Side-chain changes in a minibinder against a Budvicia aquatica protein

The target was the C-type lysozyme inhibitor domain-containing protein from Budvicia aquatica.

Target sequence: MKKILLGFMLCFLSPFVGANDKVIFECVLKAHNEKITLTRNDQVIYVSYSTPEEAKMEEGGRYISLVLGSDLIQQAILGNTSQGFSMYTLKFQSDEMATPHYIDYEWNEGKYSASYYAMNEKADRVNSSDCLPQTIKADGILLSSGIDGVPEMQ

Starting binder sequence: MLEEVEKFLVKQKFEEAKKKPFTPSEFGDLILEEYKKWHKREHGEPKNIDKYDDDLWKAYIVGRALYFLMLHQ

Nothing was tested in the laboratory, and all structures and effects on binding are computed predictions.

Trial 1 made the binder changes Lys58Arg + Arg64Leu, and predicted affinity was far lower. In the starting design, the initial baseline, both residues lay in helix 3. Lys58 touched target Met153 and hydrogen-bonded to the backbone of Gln154, while Arg64 lay against target Met87 and formed a salt bridge with Glu106. Leucine cannot form that bridge, but the variant could not be placed reliably, and the trial did not separate the two changes.

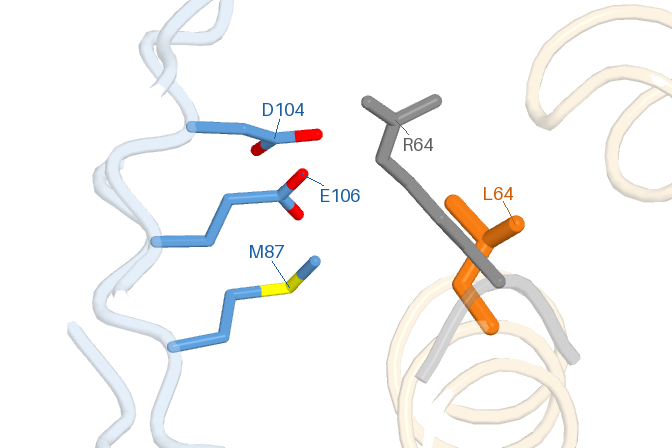
Arg64Leu beside target Met87, Asp104 and Glu106, with the old side chain gray, the new one orange and target residues blue. Throughout, dashed lines are the polar contacts of just the one model drawn; the description keeps to bonds found in a majority of the models.

Trial 2, Asp29Pro + Lys58Thr + Ala65Lys, was predicted to impair binding severely. Asp29 in helix 2 had paired with target Arg125, and Ala65 in helix 3 had rested on target Phe85. No dependable complex emerged. A proline disturbing the helix, a long charged side chain crowding an aromatic surface and the loss of Lys58 could each have contributed.

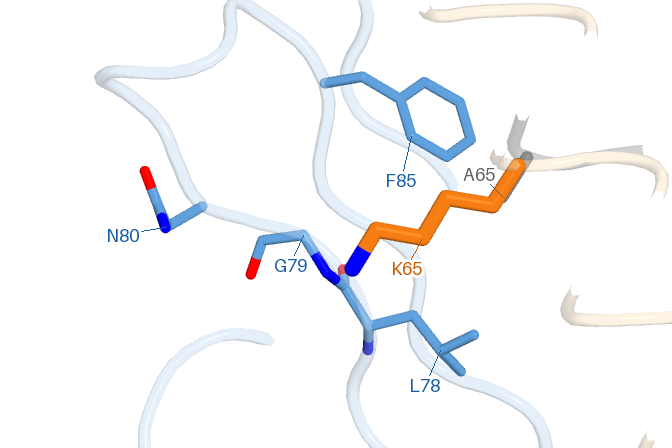
Ala65Lys laid onto the baseline pose, near target Leu78, Gly79, Asn80 and Phe85.

With Leu32Ile + Lys36Phe + Trp57Gln in trial 3, computed binding went down sharply. In helix 2, Leu32 had only grazed the target, whereas Lys36 had engaged target Ala123 and Asp124. Trp57 in helix 3 had nestled among target Gln74, Thr89, Leu90, Lys91, Tyr102 and Met153, with a hydrogen bond to Thr89. Losing that broad ring was a plausible cause, although the change was not isolated and the new pose was uncertain.

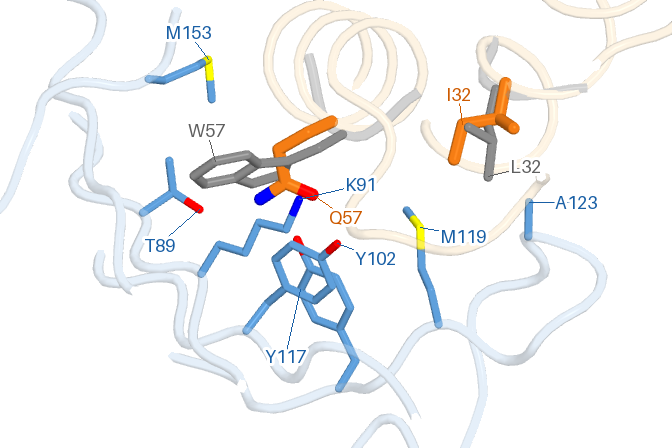
Trp57Gln and Leu32Ile laid onto the baseline pose, with target residues including Thr89, Tyr102, Met119 and Ala123.

Trial 4 tested Lys58Gln alone, which was computed to be highly unfavorable. A shorter, neutral side chain replaced the lysine that had reached Met153 and Gln154 at the target's C terminus. The variant had no trustworthy pose, and the old contacts alone did not explain so large an effect.

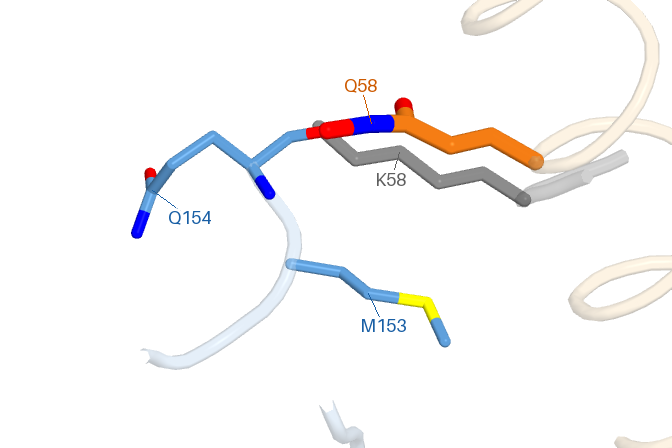
Lys58Gln beside target Met153 and Gln154.

The Arg64Asn variant of trial 5 was predicted to bind much more weakly. Its position on the target was unresolved, but asparagine probably lacked both the length to lie along target Met87 and the positive charge to complement Glu106.

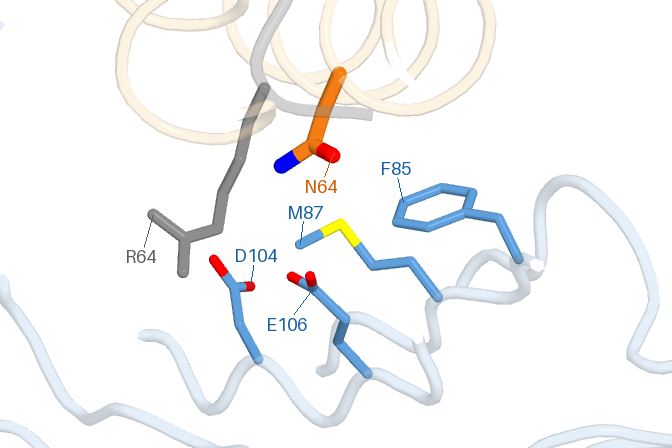
Arg64Asn with target Phe85, Met87, Asp104 and Glu106.

In trial 6, Ile61Gln lowered predicted affinity. Ile61, in helix 3, had been seated against target Thr89 and Met153. No reliable new contacts could be read, though burying a polar amide in place of a hydrocarbon would be expected to carry a cost unless it found hydrogen-bond partners.

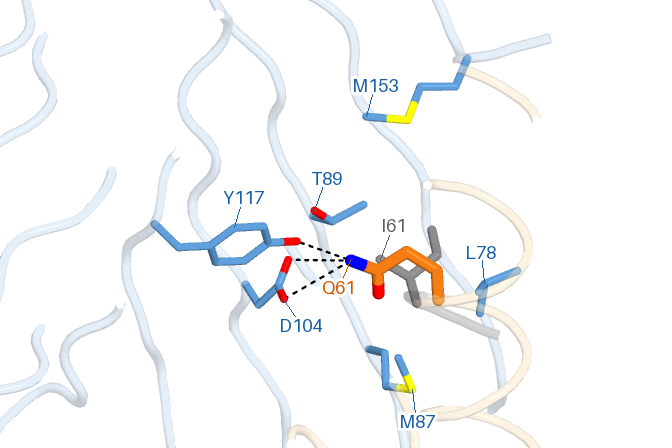
Ile61Gln among target residues including Leu78, Met87, Thr89 and Met153.

Trial 7 introduced Leu69Phe, and computed binding fell steeply. Leu69, late in helix 3, had leaned on target Phe85. Aromatic rings can pack well together, but the larger, more rigid phenylalanine may not have fitted here. There was no credible pose in which to check this, and the starting design remained the baseline.

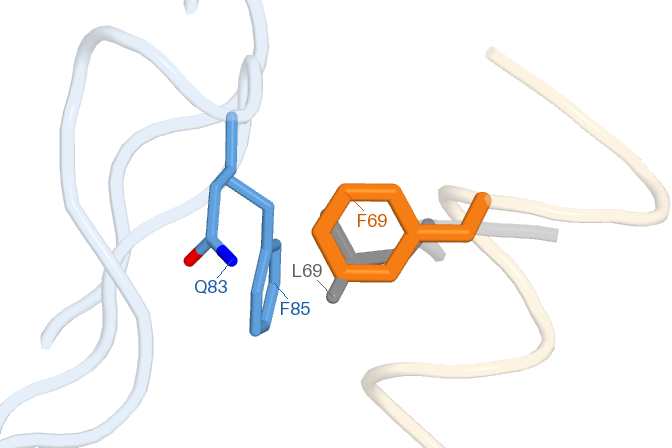
Leu69Phe near target Gln83 and Phe85.

Trial 8, Ile61Val, was predicted to improve binding. Valine kept the contact with target Thr89 and exchanged Met153 for Leu78 and Met87, while binder Met1 picked up target Met153. Taken with the glutamine result, this suggested a site suited to a compact nonpolar side chain. The variant became the baseline.

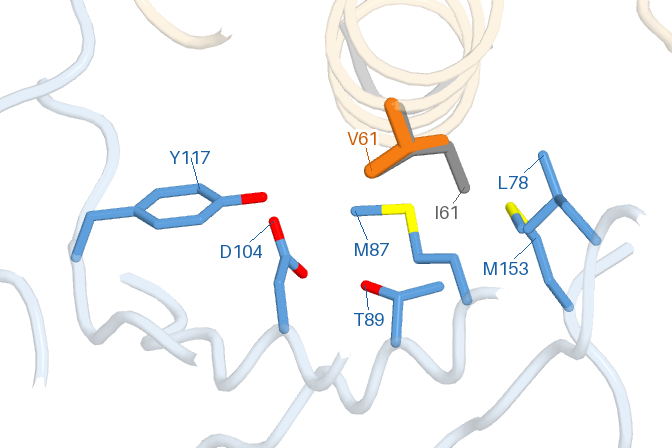
Ile61Val among target residues including Leu78, Met87, Thr89 and Met153.

Arg64Tyr, in trial 9, was computed to be strongly unfavorable. Tyrosine offered bulk for target Met87 but no charge for Glu106, and the complex could not be modelled with confidence. Since variants with leucine, asparagine and tyrosine had all fared poorly, the position appeared to need a long, positively charged side chain.

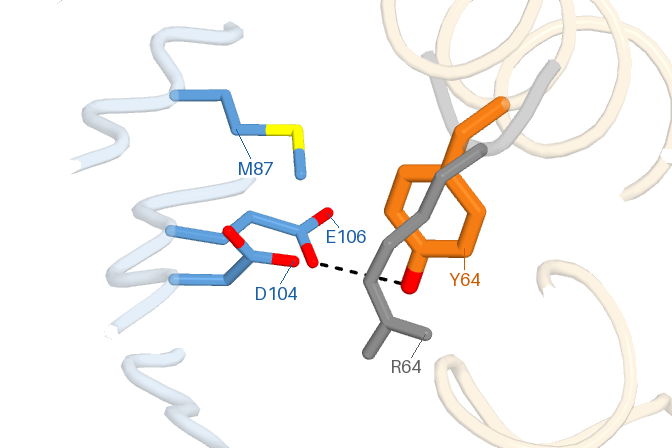
Arg64Tyr beside target Met87, Asp104 and Glu106.

Trial 10 combined Asp53Leu + Leu56Ala, and predicted affinity was much higher. Asp53, early in helix 3, had made no lasting contact, whereas leucine reached target Pro100, Glu121 and Ala123. Leu56 had touched target Met119 and Ala123, and alanine retained only Met119. Binder Ile49 also met target Glu121, and Met1 left the interface. Replacing a negative charge near Glu121 with nonpolar surface may have helped, with alanine making room, but neither change was tested alone. Both were carried forward.

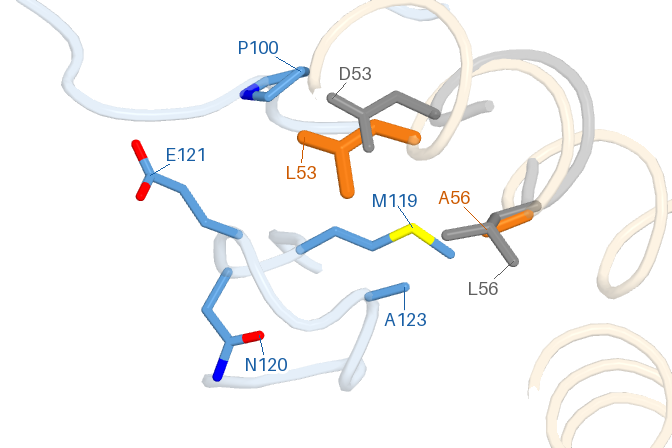
Asp53Leu + Leu56Ala with target Pro100, Met119, Asn120, Glu121 and Ala123.

In trial 11, Phe68Leu left computed binding about the same. Near the end of helix 3, phenylalanine had touched target Phe85 and Asn108. Leucine kept only Phe85, which binder His72 now also contacted. An aromatic ring thus seemed dispensable at position 68, but the baseline did not change.

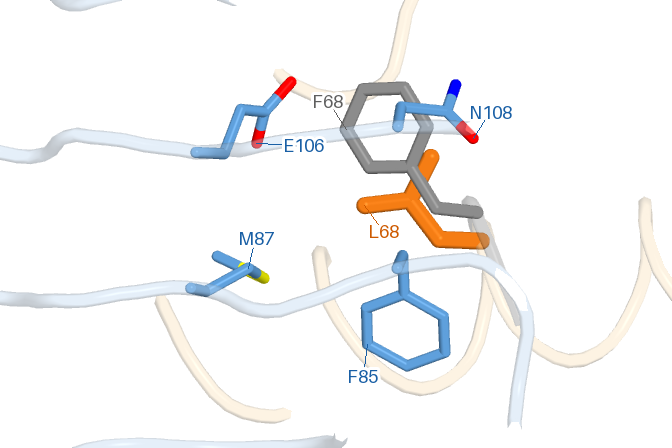
Phe68Leu with target Phe85, Met87, Glu106 and Asn108.

Trial 12 made Pro21Gly + Pro24Ser + Phe68Leu, and the variant was predicted to bind more tightly. Position 21, in a loop, had no stable target contact before or after. Ser24 in helix 2 gave target Glu106 a hydrogen bond that proline could not, and Leu68 lay against target Phe85, Met87 and Glu106. Binder Ser25 and Tyr60 gained hydrogen bonds to target Arg125, and Arg64 added a salt bridge to target Asp104, while Lys36 and Leu69 lost contacts with target Lys122 and Gln83, respectively. Because Phe68Leu alone had been neutral, the gain probably required one or both proline replacements. All three changes entered the baseline.

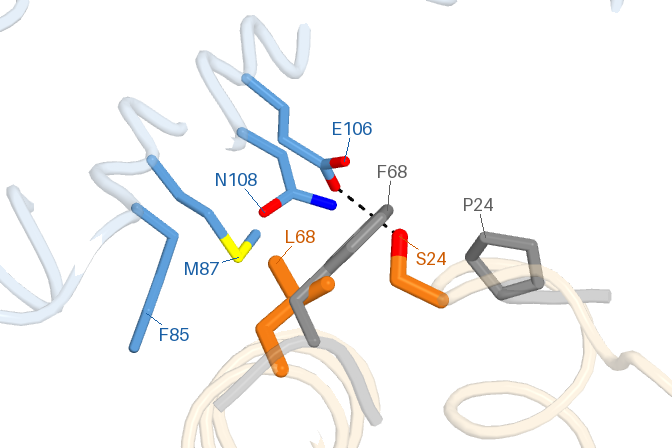
Phe68Leu and Pro24Ser with target Phe85, Met87, Glu106 and Asn108.

Asp50Lys, in trial 13, made little difference to predicted affinity. Neither side chain at this helix 3 position engaged the target consistently, which may explain why a charge reversal was tolerated. The hydrogen bond from binder Ser25 to target Arg125 disappeared at no evident cost. The change was not kept.

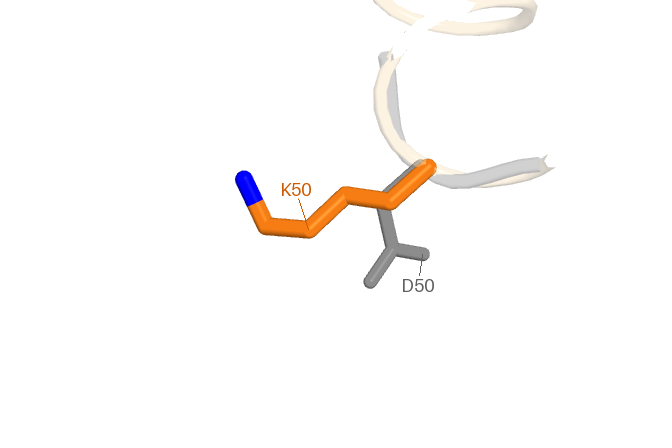
Asp50Lys, with no target residue near enough to draw.

Trial 14, Glu6Ile, was computed to be favorable. Neither residue at this helix 1 position held a target contact, and elsewhere Ser25 lost its bond to target Arg125 and Leu53 its contact with target Pro100. The contacts therefore did not explain the gain, although an effect on the binder's own fold was possible. This variant became the baseline.

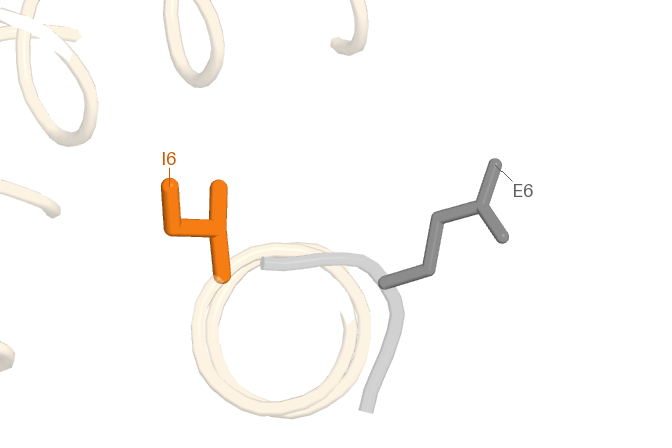
Glu6Ile, with the old binder laid onto the new pose and no target residue near enough to draw.

With Ile49Tyr in trial 15, computed binding held about level. Tyrosine, early in helix 3, lay against target Glu121 as isoleucine had, and Leu53 regained target Pro100. The larger ring found no additional partner, and Ile49 was retained.

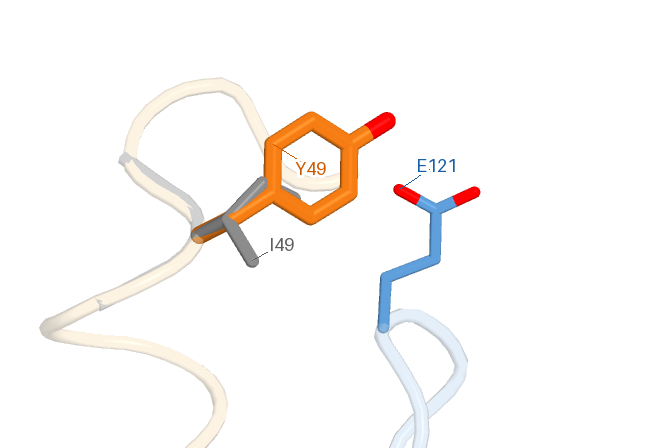
Ile49Tyr beside target Glu121.

Trial 16, Lys36Ser + Trp57Ala + Leu68Thr, was predicted to impair binding greatly. Ser36 lost the lysine's hold on target Ala123 and Asp124. Ala57 touched target Tyr102 and Met119 but gave up Gln74, Thr89, Lys91 and Met153, and Thr68 kept only target Phe85. The Ser24 hydrogen bond and the Ile49 contact also vanished. New packing by Val61 on target Met87 and Ala65 on target Phe85 evidently did not compensate. As in trial 3, removal of the tryptophan was a likely but unproven cause.

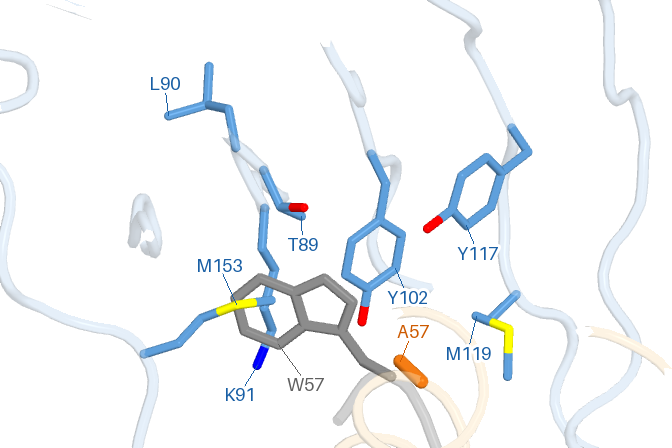
Trp57Ala among target residues including Thr89, Lys91, Tyr102, Met119 and Met153.

Trial 17 tested Lys36Asn, and predicted affinity was essentially unchanged. Asparagine preserved the hydrogen bond to the backbone of target Ala123, but lost the packing there and the salt bridge to Asp124. Binder Glu33 also ceased to sit close to that aspartate, so reduced repulsion may have offset the lost attraction. The baseline kept Lys36.

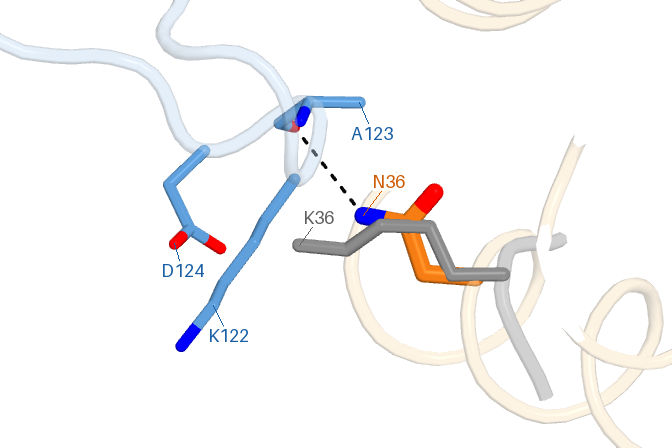
Lys36Asn near target Lys122, Ala123 and Asp124.

Leu68Met, in trial 18, was computed to be roughly neutral. Methionine held target Phe85 but not Met87 or Glu106. Binder Ser24 lost its hydrogen bond and His72 its contact with Phe85, while Leu53, Val61 and Leu69 gained target Pro100, Met87 and Gly79, respectively. Position 68 appeared to accept various sizeable nonpolar side chains, and leucine stayed.

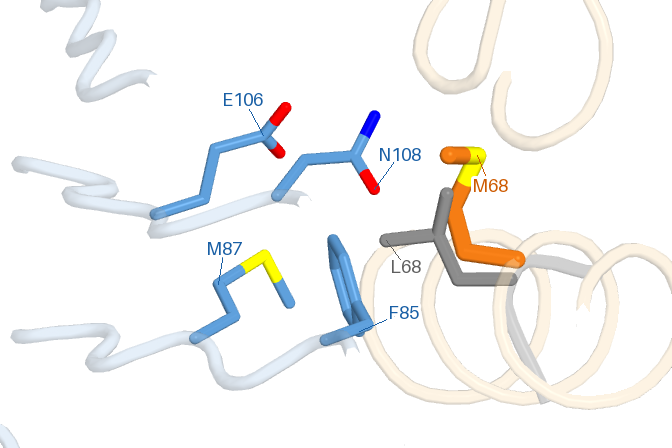
Leu68Met with target Phe85, Met87, Glu106 and Asn108.

The Glu33Asp + Lys58Glu variant of trial 19 was predicted to bind about as tightly as the baseline. The shorter Asp33 in helix 2 no longer approached the like charge of target Asp124, and Glu58 still touched target Met153 but lost the hydrogen bond to Gln154. These effects may have cancelled, or this baseline may have depended less on Lys58 than the starting design did in trial 4. Neither change was adopted.

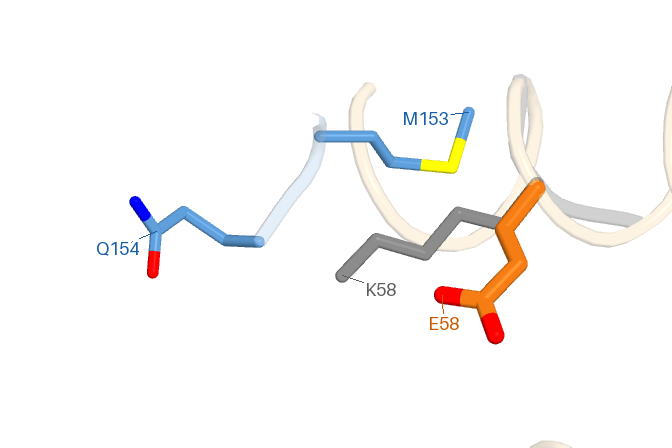
Lys58Glu beside target Met153 and Gln154.

The best design overall was that of trial 14, with a predicted affinity far higher than that of the starting design and a confidently modelled interface. It carried Glu6Ile + Pro21Gly + Pro24Ser + Asp53Leu + Leu56Ala + Ile61Val + Phe68Leu.

Final binder sequence: MLEEVIKFLVKQKFEEAKKKGFTSSEFGDLILEEYKKWHKREHGEPKNIDKYLDDAWKAYVVGRALYLLMLHQ

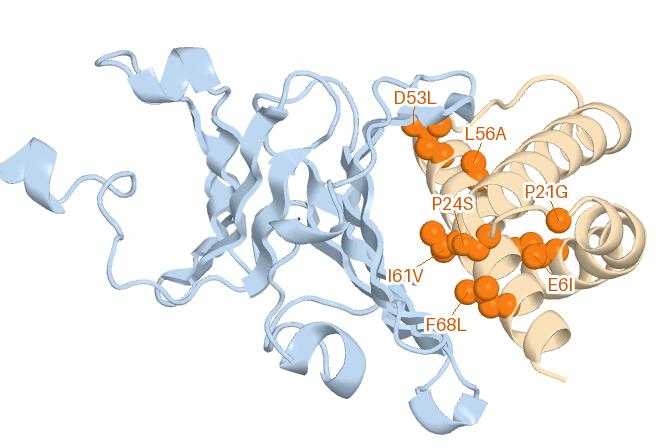
The final complex, with the target pale blue, the binder pale orange and side chains that differ from the start as orange spheres.

Against this target, the predictions favored a binder that laid nonpolar side chains of suitable size along the target's strands from helix 3. These included a broad tryptophan at 57 against target Thr89, Lys91 and Tyr102, and a compact valine at 61 against target Leu78 and Thr89. Leucine at 53 together with alanine at 56 suited the stretch from target Met119 to Ala123. Around target Phe85, position 68 accepted leucine, phenylalanine or methionine, whereas position 69 did much better with leucine than with phenylalanine.

Among polar contacts, the predictions most clearly favored arginine at 64, facing target Asp104 and Glu106. The best design also paired Asp29 with target Arg125 and Asp54 with target Lys91, and placed hydrogen-bond donors at 24 and 36 for target Glu106 and the Ala123 backbone, though the worth of each bond was not established. Away from the interface, isoleucine was preferred to glutamate at 6 for reasons that remained unclear. The predictions argued against an uncharged residue at 64, a polar one at 61 and, from combined changes only, shrinking Trp57 or introducing proline at 29 or lysine at 65. Lysine remained the safer choice at 58, where a replacement was tolerated only in an improved baseline and alongside a second change.